The target offers this binder a largely nonpolar patch edged with charge. At its core are target residues F2, I4, F26, G53, I54 and V55, with H28 and Q39 close by. K6 and K46 bring positive charge to the rim, while A30, T31, Q57 and Y58 extend the surface to one side. The target is a general stress protein from Bacteroidota, and the sequence shown may be only one domain of it.

Target sequence: MFHIMKTSEDLQAALDASQEKPIVIFKHSATCPFSAAAQIEVAHAKHDLDVYGIVLQYTPDLKMEIAEKLDVEHQSPQAITVYKGKAVNHYWRGDIQERTLKNEVKELTEA

The binder is a 72-residue minibinder, and its first helix does most of the covering. Binder F11 sits in the middle of the nonpolar patch, L8 and S7 lie against F2, and E10 forms a salt bridge with K6. Further along the helix, I14, V18 and F22 reach V55, A30 and T31.

Starting binder, the first reference: DEEEEESLREFYLISLRVSYDFRREHFGLSAEEVVRIFVEKGRRADDPDAERLYAEALNIFLRARGLSFFDQ

Every structure and every verdict here is computed; no affinity has been measured. Each design below is compared with the reference, meaning the best design so far.

## Design 1: E4Q/F11Y

E4Q/F11Y is predicted to be strongly unfavorable for binding, so the reference stays. In the reference, helix 1 residue E4 touches target M1 and F2 and hydrogen-bonds to the backbone of F2, while F11 fills the central patch. The model places neither new side chain reliably. Tyrosine's added hydroxyl may suit those nonpolar surroundings poorly, but the two swaps are not separated.

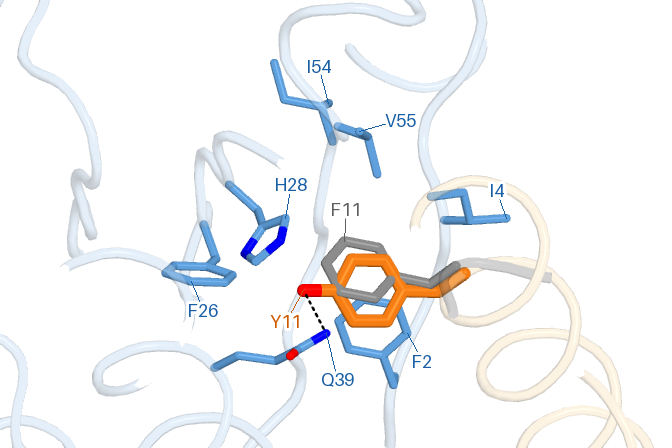
Close-up of F11Y, with the old side chain gray, the new one orange and target residues F2, I4, F26, H28, Q39, I54 and V55 blue. Dashes in these pictures mark polar contacts in a single prediction; only those that persist from model to model count as bonds in the text.

## Design 2: F11V

For the F11V variant, predicted affinity for the target falls sharply relative to the reference, which is kept. This swap stands alone at the center of helix 1's contact face. Phenylalanine touches eight target residues there, from F2 to V55. Valine's own placement is uncertain, but it is smaller and has no ring, so it probably fills less of the patch.

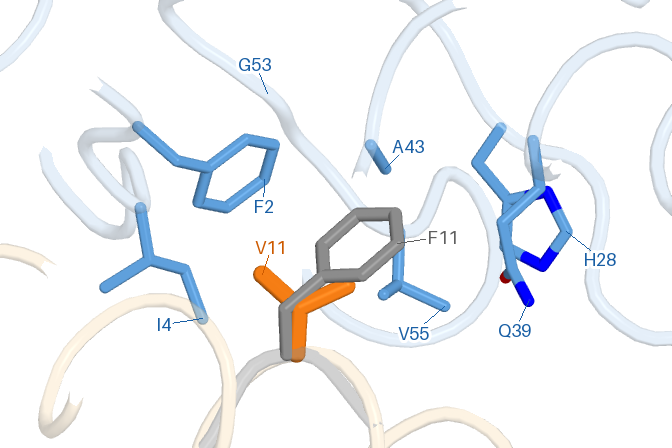
Close-up of F11V laid onto the earlier design's pose, near target residues F2, I4, H28, Q39 and V55.

## Design 3: L8R/F11N/Y12T

With binder and target in complex, L8R/F11N/Y12T is predicted to be a strongly affinity-reducing change, and the reference stands. All three positions are on helix 1: L8 rests on target F2, F11 on the central patch and Y12 on Q39. None of the replacements is placed reliably. Putting charged and polar groups against a nonpolar surface is a likely cost, though the shares cannot be divided.

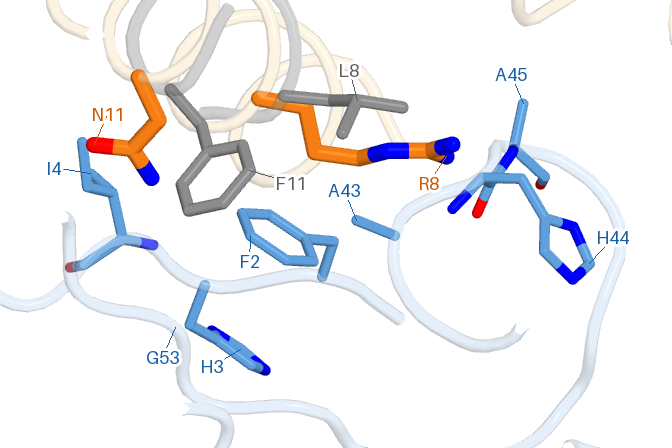
Close-up of L8R and F11N laid onto the earlier design's pose, near target residues F2, I4, A43 and H44.

## Design 4: D47Q

The D47Q variant, set against the reference, is predicted to be a weaker binder of the target, and it is not carried forward. Binder D47 lies in the loop before helix 3, only grazing target H44 and K46. Glutamine is polar but uncharged, so the swap may give up a helpful negative charge near the lysine. Its modelled position is too unsure to say more.

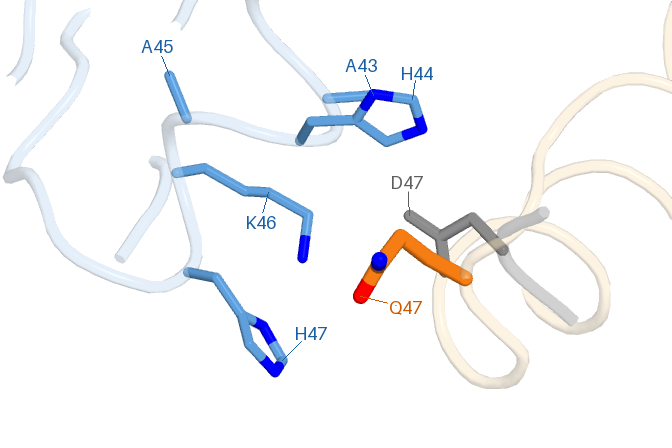
Close-up of D47Q, near target residues H44, K46 and H47.

## Design 5: V18I

In the V18I variant, the binder's predicted hold on the target is much stronger, and this design becomes the reference. Position 18 is in the later half of helix 1, where valine touches target A30 and Q57. Isoleucine keeps both contacts and adds Y58. The extra nonpolar bulk plausibly covers more of the surface.

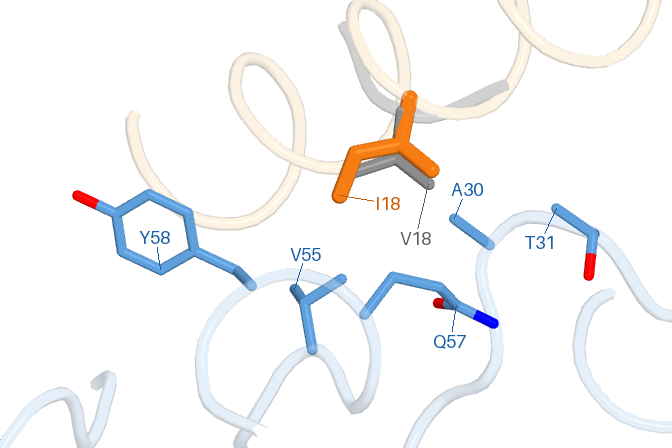
Close-up of V18I, near target residues A30, Q57 and Y58.

## Design 6: E10G

With E10G scored, the predicted verdict is strongly detrimental, and the reference remains. On helix 1, E10 lies against target I4 and K6 and pairs its negative charge with the lysine. Glycine has no side chain, so the salt bridge goes and only a faint contact with I4 survives. I18 also loses Y58. The missing charge pair is the likeliest reason.

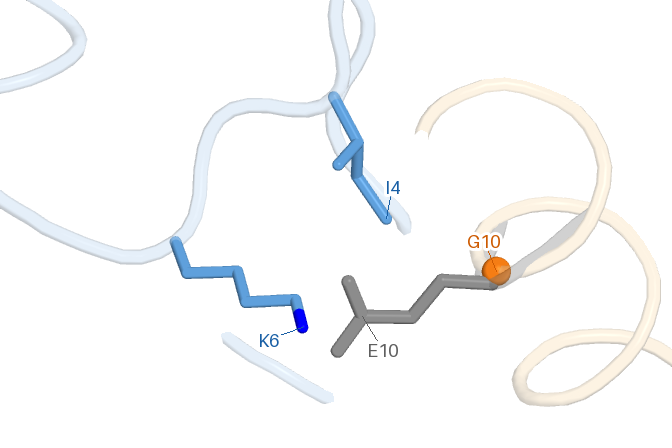
Close-up of E10G, near target residues I4 and K6.

## Design 7: L8A

L8A is predicted to be strongly unfavorable for binding, and the reference is unchanged. Leucine 8, on helix 1, covers target F2 and also touches K46. Alanine cannot be placed with confidence, but it is nonpolar like leucine and much smaller. That points to lost bulk, rather than lost polarity, as the probable problem.

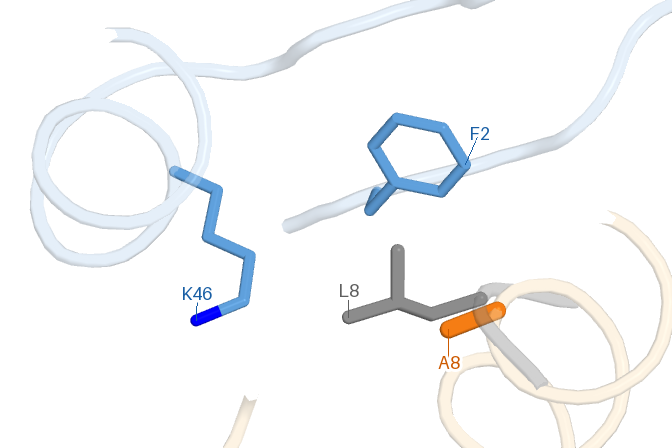
Close-up of L8A laid onto the earlier design's pose, near target residues F2 and K46.

## Design 8: E4S

For the E4S variant, predicted affinity for the target rises relative to the reference, and the swap is carried forward. Near the start of helix 1, serine repeats what glutamate does: it touches target M1 and hydrogen-bonds to the backbone of F2. E10 loses its packing against K6. Perhaps the smaller side chain does the same job without a charge that has no evident partner.

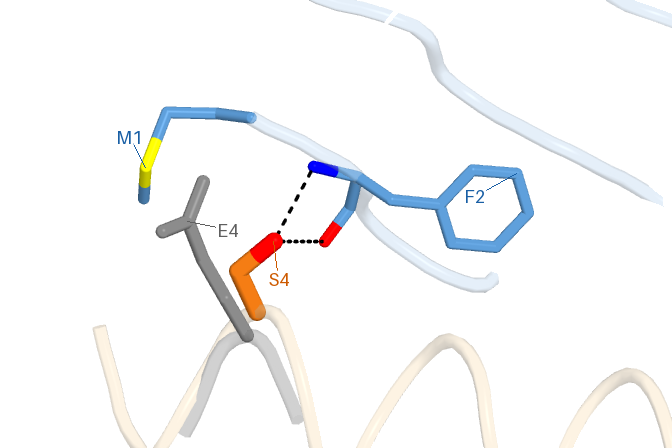
Close-up of E4S, near target residues M1 and F2.

## Design 9: K41R/A45Y/D46S

With binder and target in complex, K41R/A45Y/D46S is predicted to be an affinity-enhancing change, and all three swaps join the reference. R41, on helix 2, now rests on target A36. In the loop that follows, Y45 covers I40 and A43, where alanine made only marginal contact, and S46 keeps the backbone hydrogen bond to H44. Unchanged binder R44 gains I40. Larger side chains probably help, but no single swap can take the credit.

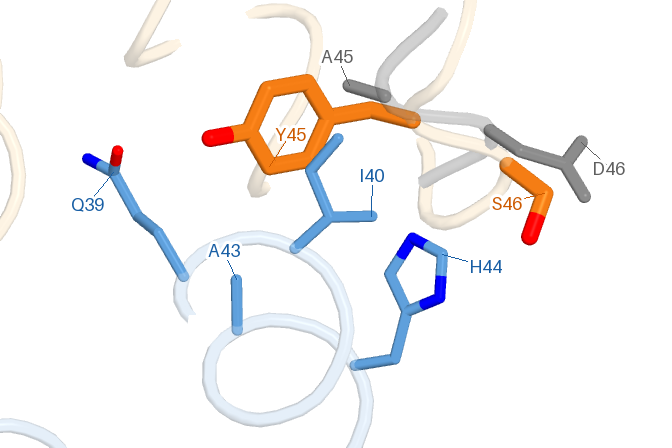
Close-up of A45Y and D46S, near target residues I40, A43 and H44.

## Design 10: F22L

The F22L variant, set against the reference, is predicted to be a much weaker binder of the target, so it is dropped. Both side chains touch target T31 from the far end of helix 1. Elsewhere, S15 loses its hydrogen bond to H28 and Y45 loses A43, while L8 trades K46 for A43 and H44. Leucine is nonpolar too, so the missing aromatic ring may be what matters.

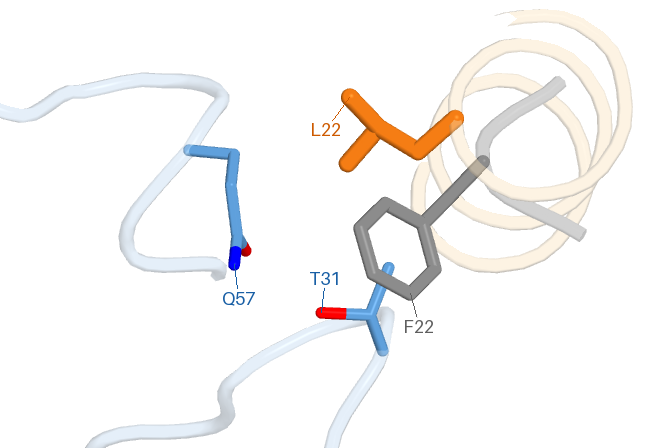
Close-up of F22L, near target residues T31 and Q57.

## Design 11: S4R/D47I

In the S4R/D47I variant, the binder's predicted hold on the target is weaker, and the reference stays. On helix 1, R4 touches target M1 and H3 but lacks serine's hydrogen bond to the backbone of F2. In the loop, I47 still meets H44 but gives up aspartate's salt bridge with K46 and hydrogen bond to H47. Lost polar pairing is a reasonable explanation, though the swaps come together.

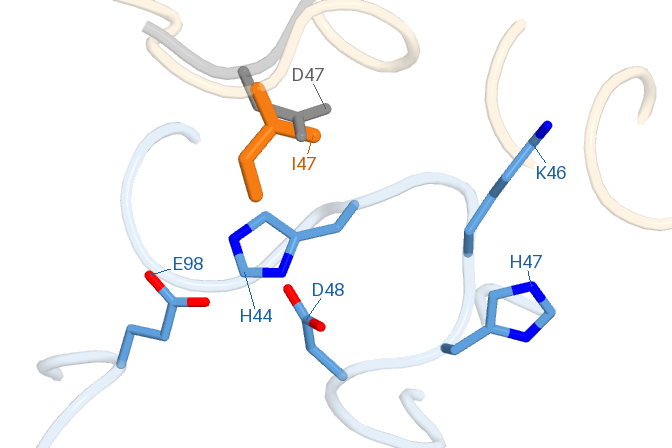
Close-up of D47I, near target residues H44, K46 and H47.

## Design 12: F22L/D49N

With F22L/D49N scored, the predicted verdict is heavily detrimental, and nothing is carried forward. L22 again keeps target T31, and S15 again loses H28. On helix 3, D49 rests on H47, whereas asparagine finds no lasting contact. F22L is already costly by itself, so this pair does not show whether D49N adds harm.

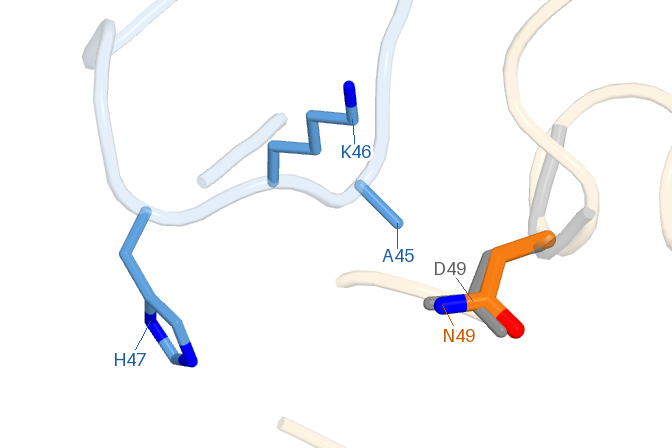
Close-up of D49N, near target residues K46 and H47.

## Design 13: E10G/I14A/R41K

E10G/I14A/R41K is predicted to be strongly unfavorable for binding, and the reference holds. On helix 1, G10 loses the salt bridge with target K6, and A14 keeps Y58 but gives up V55. On helix 2, K41 keeps A36 and even gains I40 and a hydrogen bond to Q39. E10G is damaging by itself, so the lost charge pair probably weighs heavily; the shares of the other two stay unknown.

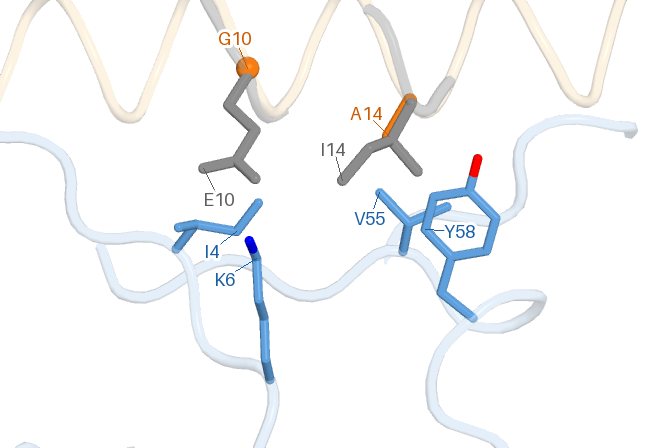
Close-up of E10G and I14A, near target residues I4, K6, V55 and Y58.

## Design 14: A50L

For the A50L variant, predicted affinity for the target stays level with the reference, which is retained. Alanine 50, on helix 3, makes only marginal contact, while leucine settles against target A43, H44 and K46. Meanwhile D47 loses its salt bridge with K46. New nonpolar contact and lost charge pairing may roughly cancel.

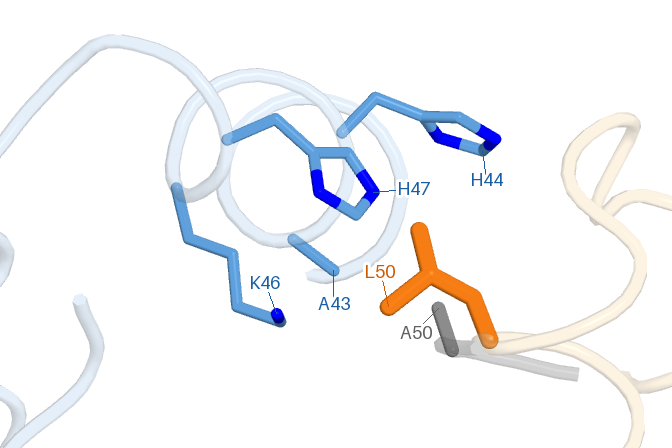
Close-up of A50L, near target residues A43, H44 and K46.

## Design 15: D1M

With binder and target in complex, D1M is predicted to be an affinity-reducing change, and the reference is kept. The binder's first residue precedes helix 1, where aspartate touches target M1. Methionine makes no lasting contact. The model shows what is lost, but not why a longer, nonpolar side chain fails to replace it.

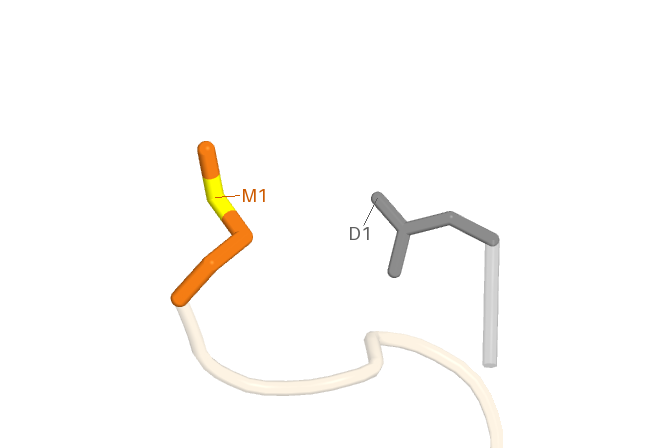
Close-up of D1M, with the old binder laid onto the new pose and no target residue close enough to draw.

## Design 16: D49N

The D49N variant, set against the reference, is predicted to be an equivalent binder of the target, so the reference does not change. On helix 3, asparagine gives up target H47 and barely reaches K46. L8 shifts from K46 toward A43, H44 and A45. The charge at position 49 therefore seems dispensable here.

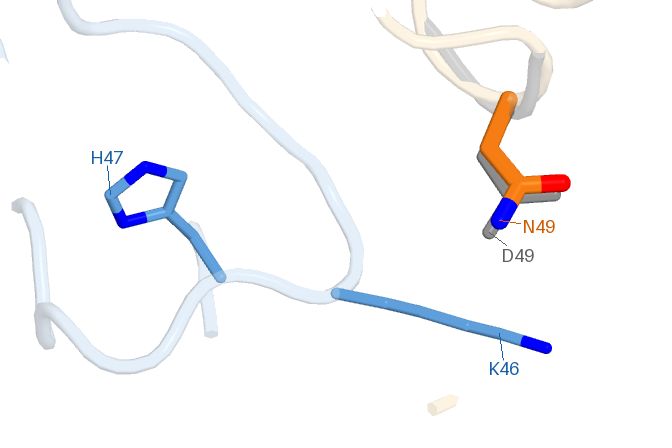
Close-up of D49N, near target residues K46 and H47.

## Design 17: S7A/Y12F

In the S7A/Y12F variant, the binder's predicted hold on the target is stronger, and both swaps enter the reference. On helix 1, A7 still touches target F2, H3 and I4, and F12 still rests on Q39. Each swap removes a hydroxyl while keeping its contacts, which may suit a mostly nonpolar interface. Which one matters more is not resolved.

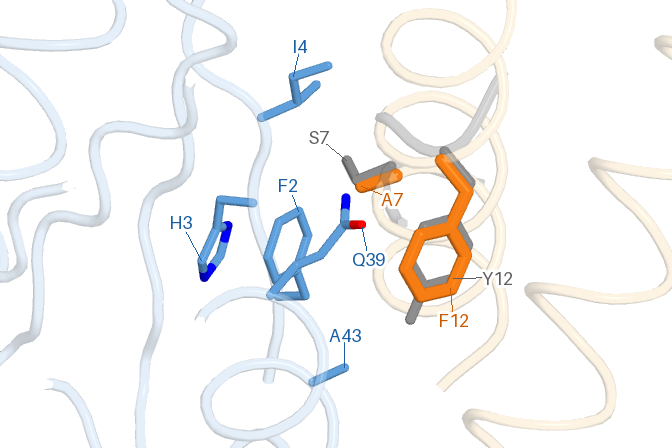
Close-up of S7A and Y12F, near target residues F2, H3, I4 and Q39.

## Design 18: S4F

With S4F scored, the predicted verdict is strongly detrimental, and serine stays in the reference. Phenylalanine touches target M1, F2 and K46, more residues than serine does. It cannot, however, make serine's side-chain hydrogen bond to the backbone of F2. That loss probably outweighs the added contact.

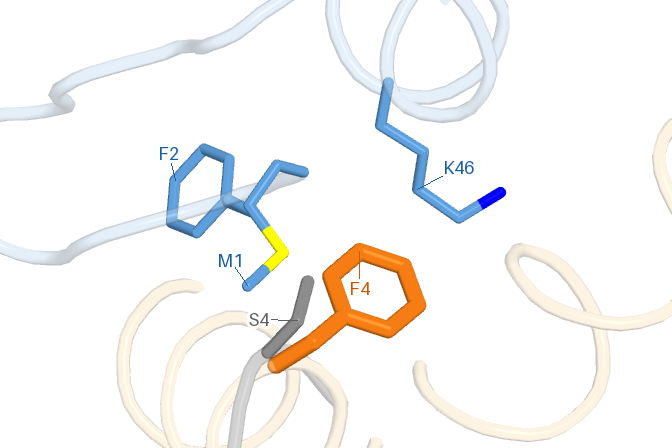
Close-up of S4F, near target residues M1, F2 and K46.

## Design 19: E5R/S19A/F22H

E5R/S19A/F22H is predicted to be neutral for binding, and the reference stays. All three positions are on helix 1. Residue 5 has no lasting target contact before or after. A19 loses serine's hydrogen bond to the backbone of target A30, while H22 keeps T31, and D49 gains a salt bridge with K46. Histidine is also aromatic, which may help it stand in for phenylalanine, but small gains and losses could be hidden in the total.

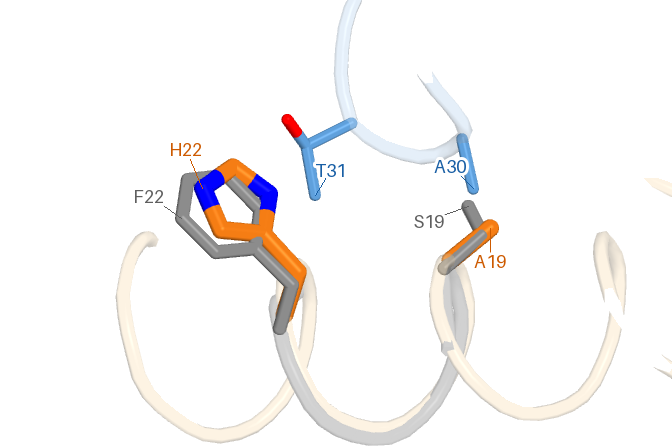
Close-up of S19A and F22H, near target residues A30 and T31.

## The best design and its lessons

The best design overall is S7A/Y12F built on the earlier gains, and its predicted advantage over the starting binder is large. It carries E4S, S7A, Y12F, V18I, K41R, A45Y and D46S.

Final binder: DEESEEALREFFLISLRISYDFRREHFGLSAEEVVRIFVERGRRYSDPDAERLYAEALNIFLRARGLSFFDQ

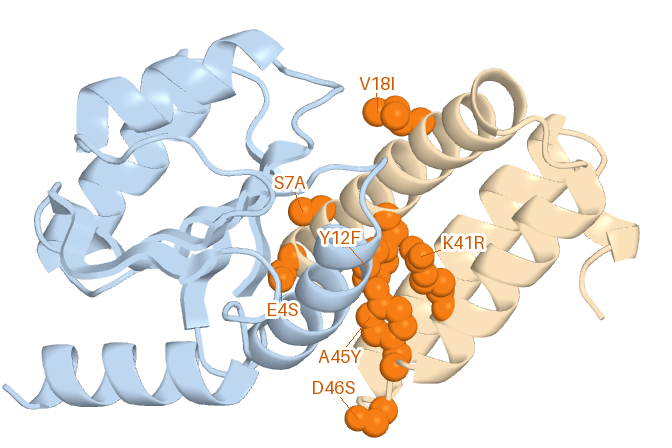
The whole final complex, with the target pale blue, the binder pale orange and the side chains that differ from the start as orange spheres.

The predictions favor a first helix that meets the target's nonpolar patch with well-filled side chains. Position 11 wants phenylalanine: valine alone is costly, and tyrosine and asparagine fail in company. Position 8 wants leucine's bulk, and position 18 prefers isoleucine to valine. Position 22 favors an aromatic ring; leucine does poorly, while histidine is tolerated within a group. Isoleucine 14 looks worth keeping, though it is tested only alongside a damaging swap.

Polar groups are favored where they have a partner. Glutamate 10 should stay to pair with target K6. Position 4 suits a small serine that bonds to the backbone of F2, not a bulky phenylalanine. Aspartate is the safer choice at 47, near K46 and H47, and at position 1, beside M1.

Alanine at 7 with phenylalanine at 12, and arginine 41 with tyrosine 45 and serine 46, are favored as groups, not as proven single swaps. Positions 49 and 50 look more forgiving. Above all, avoid shrinking the central nonpolar side chains or removing the charge that meets K6.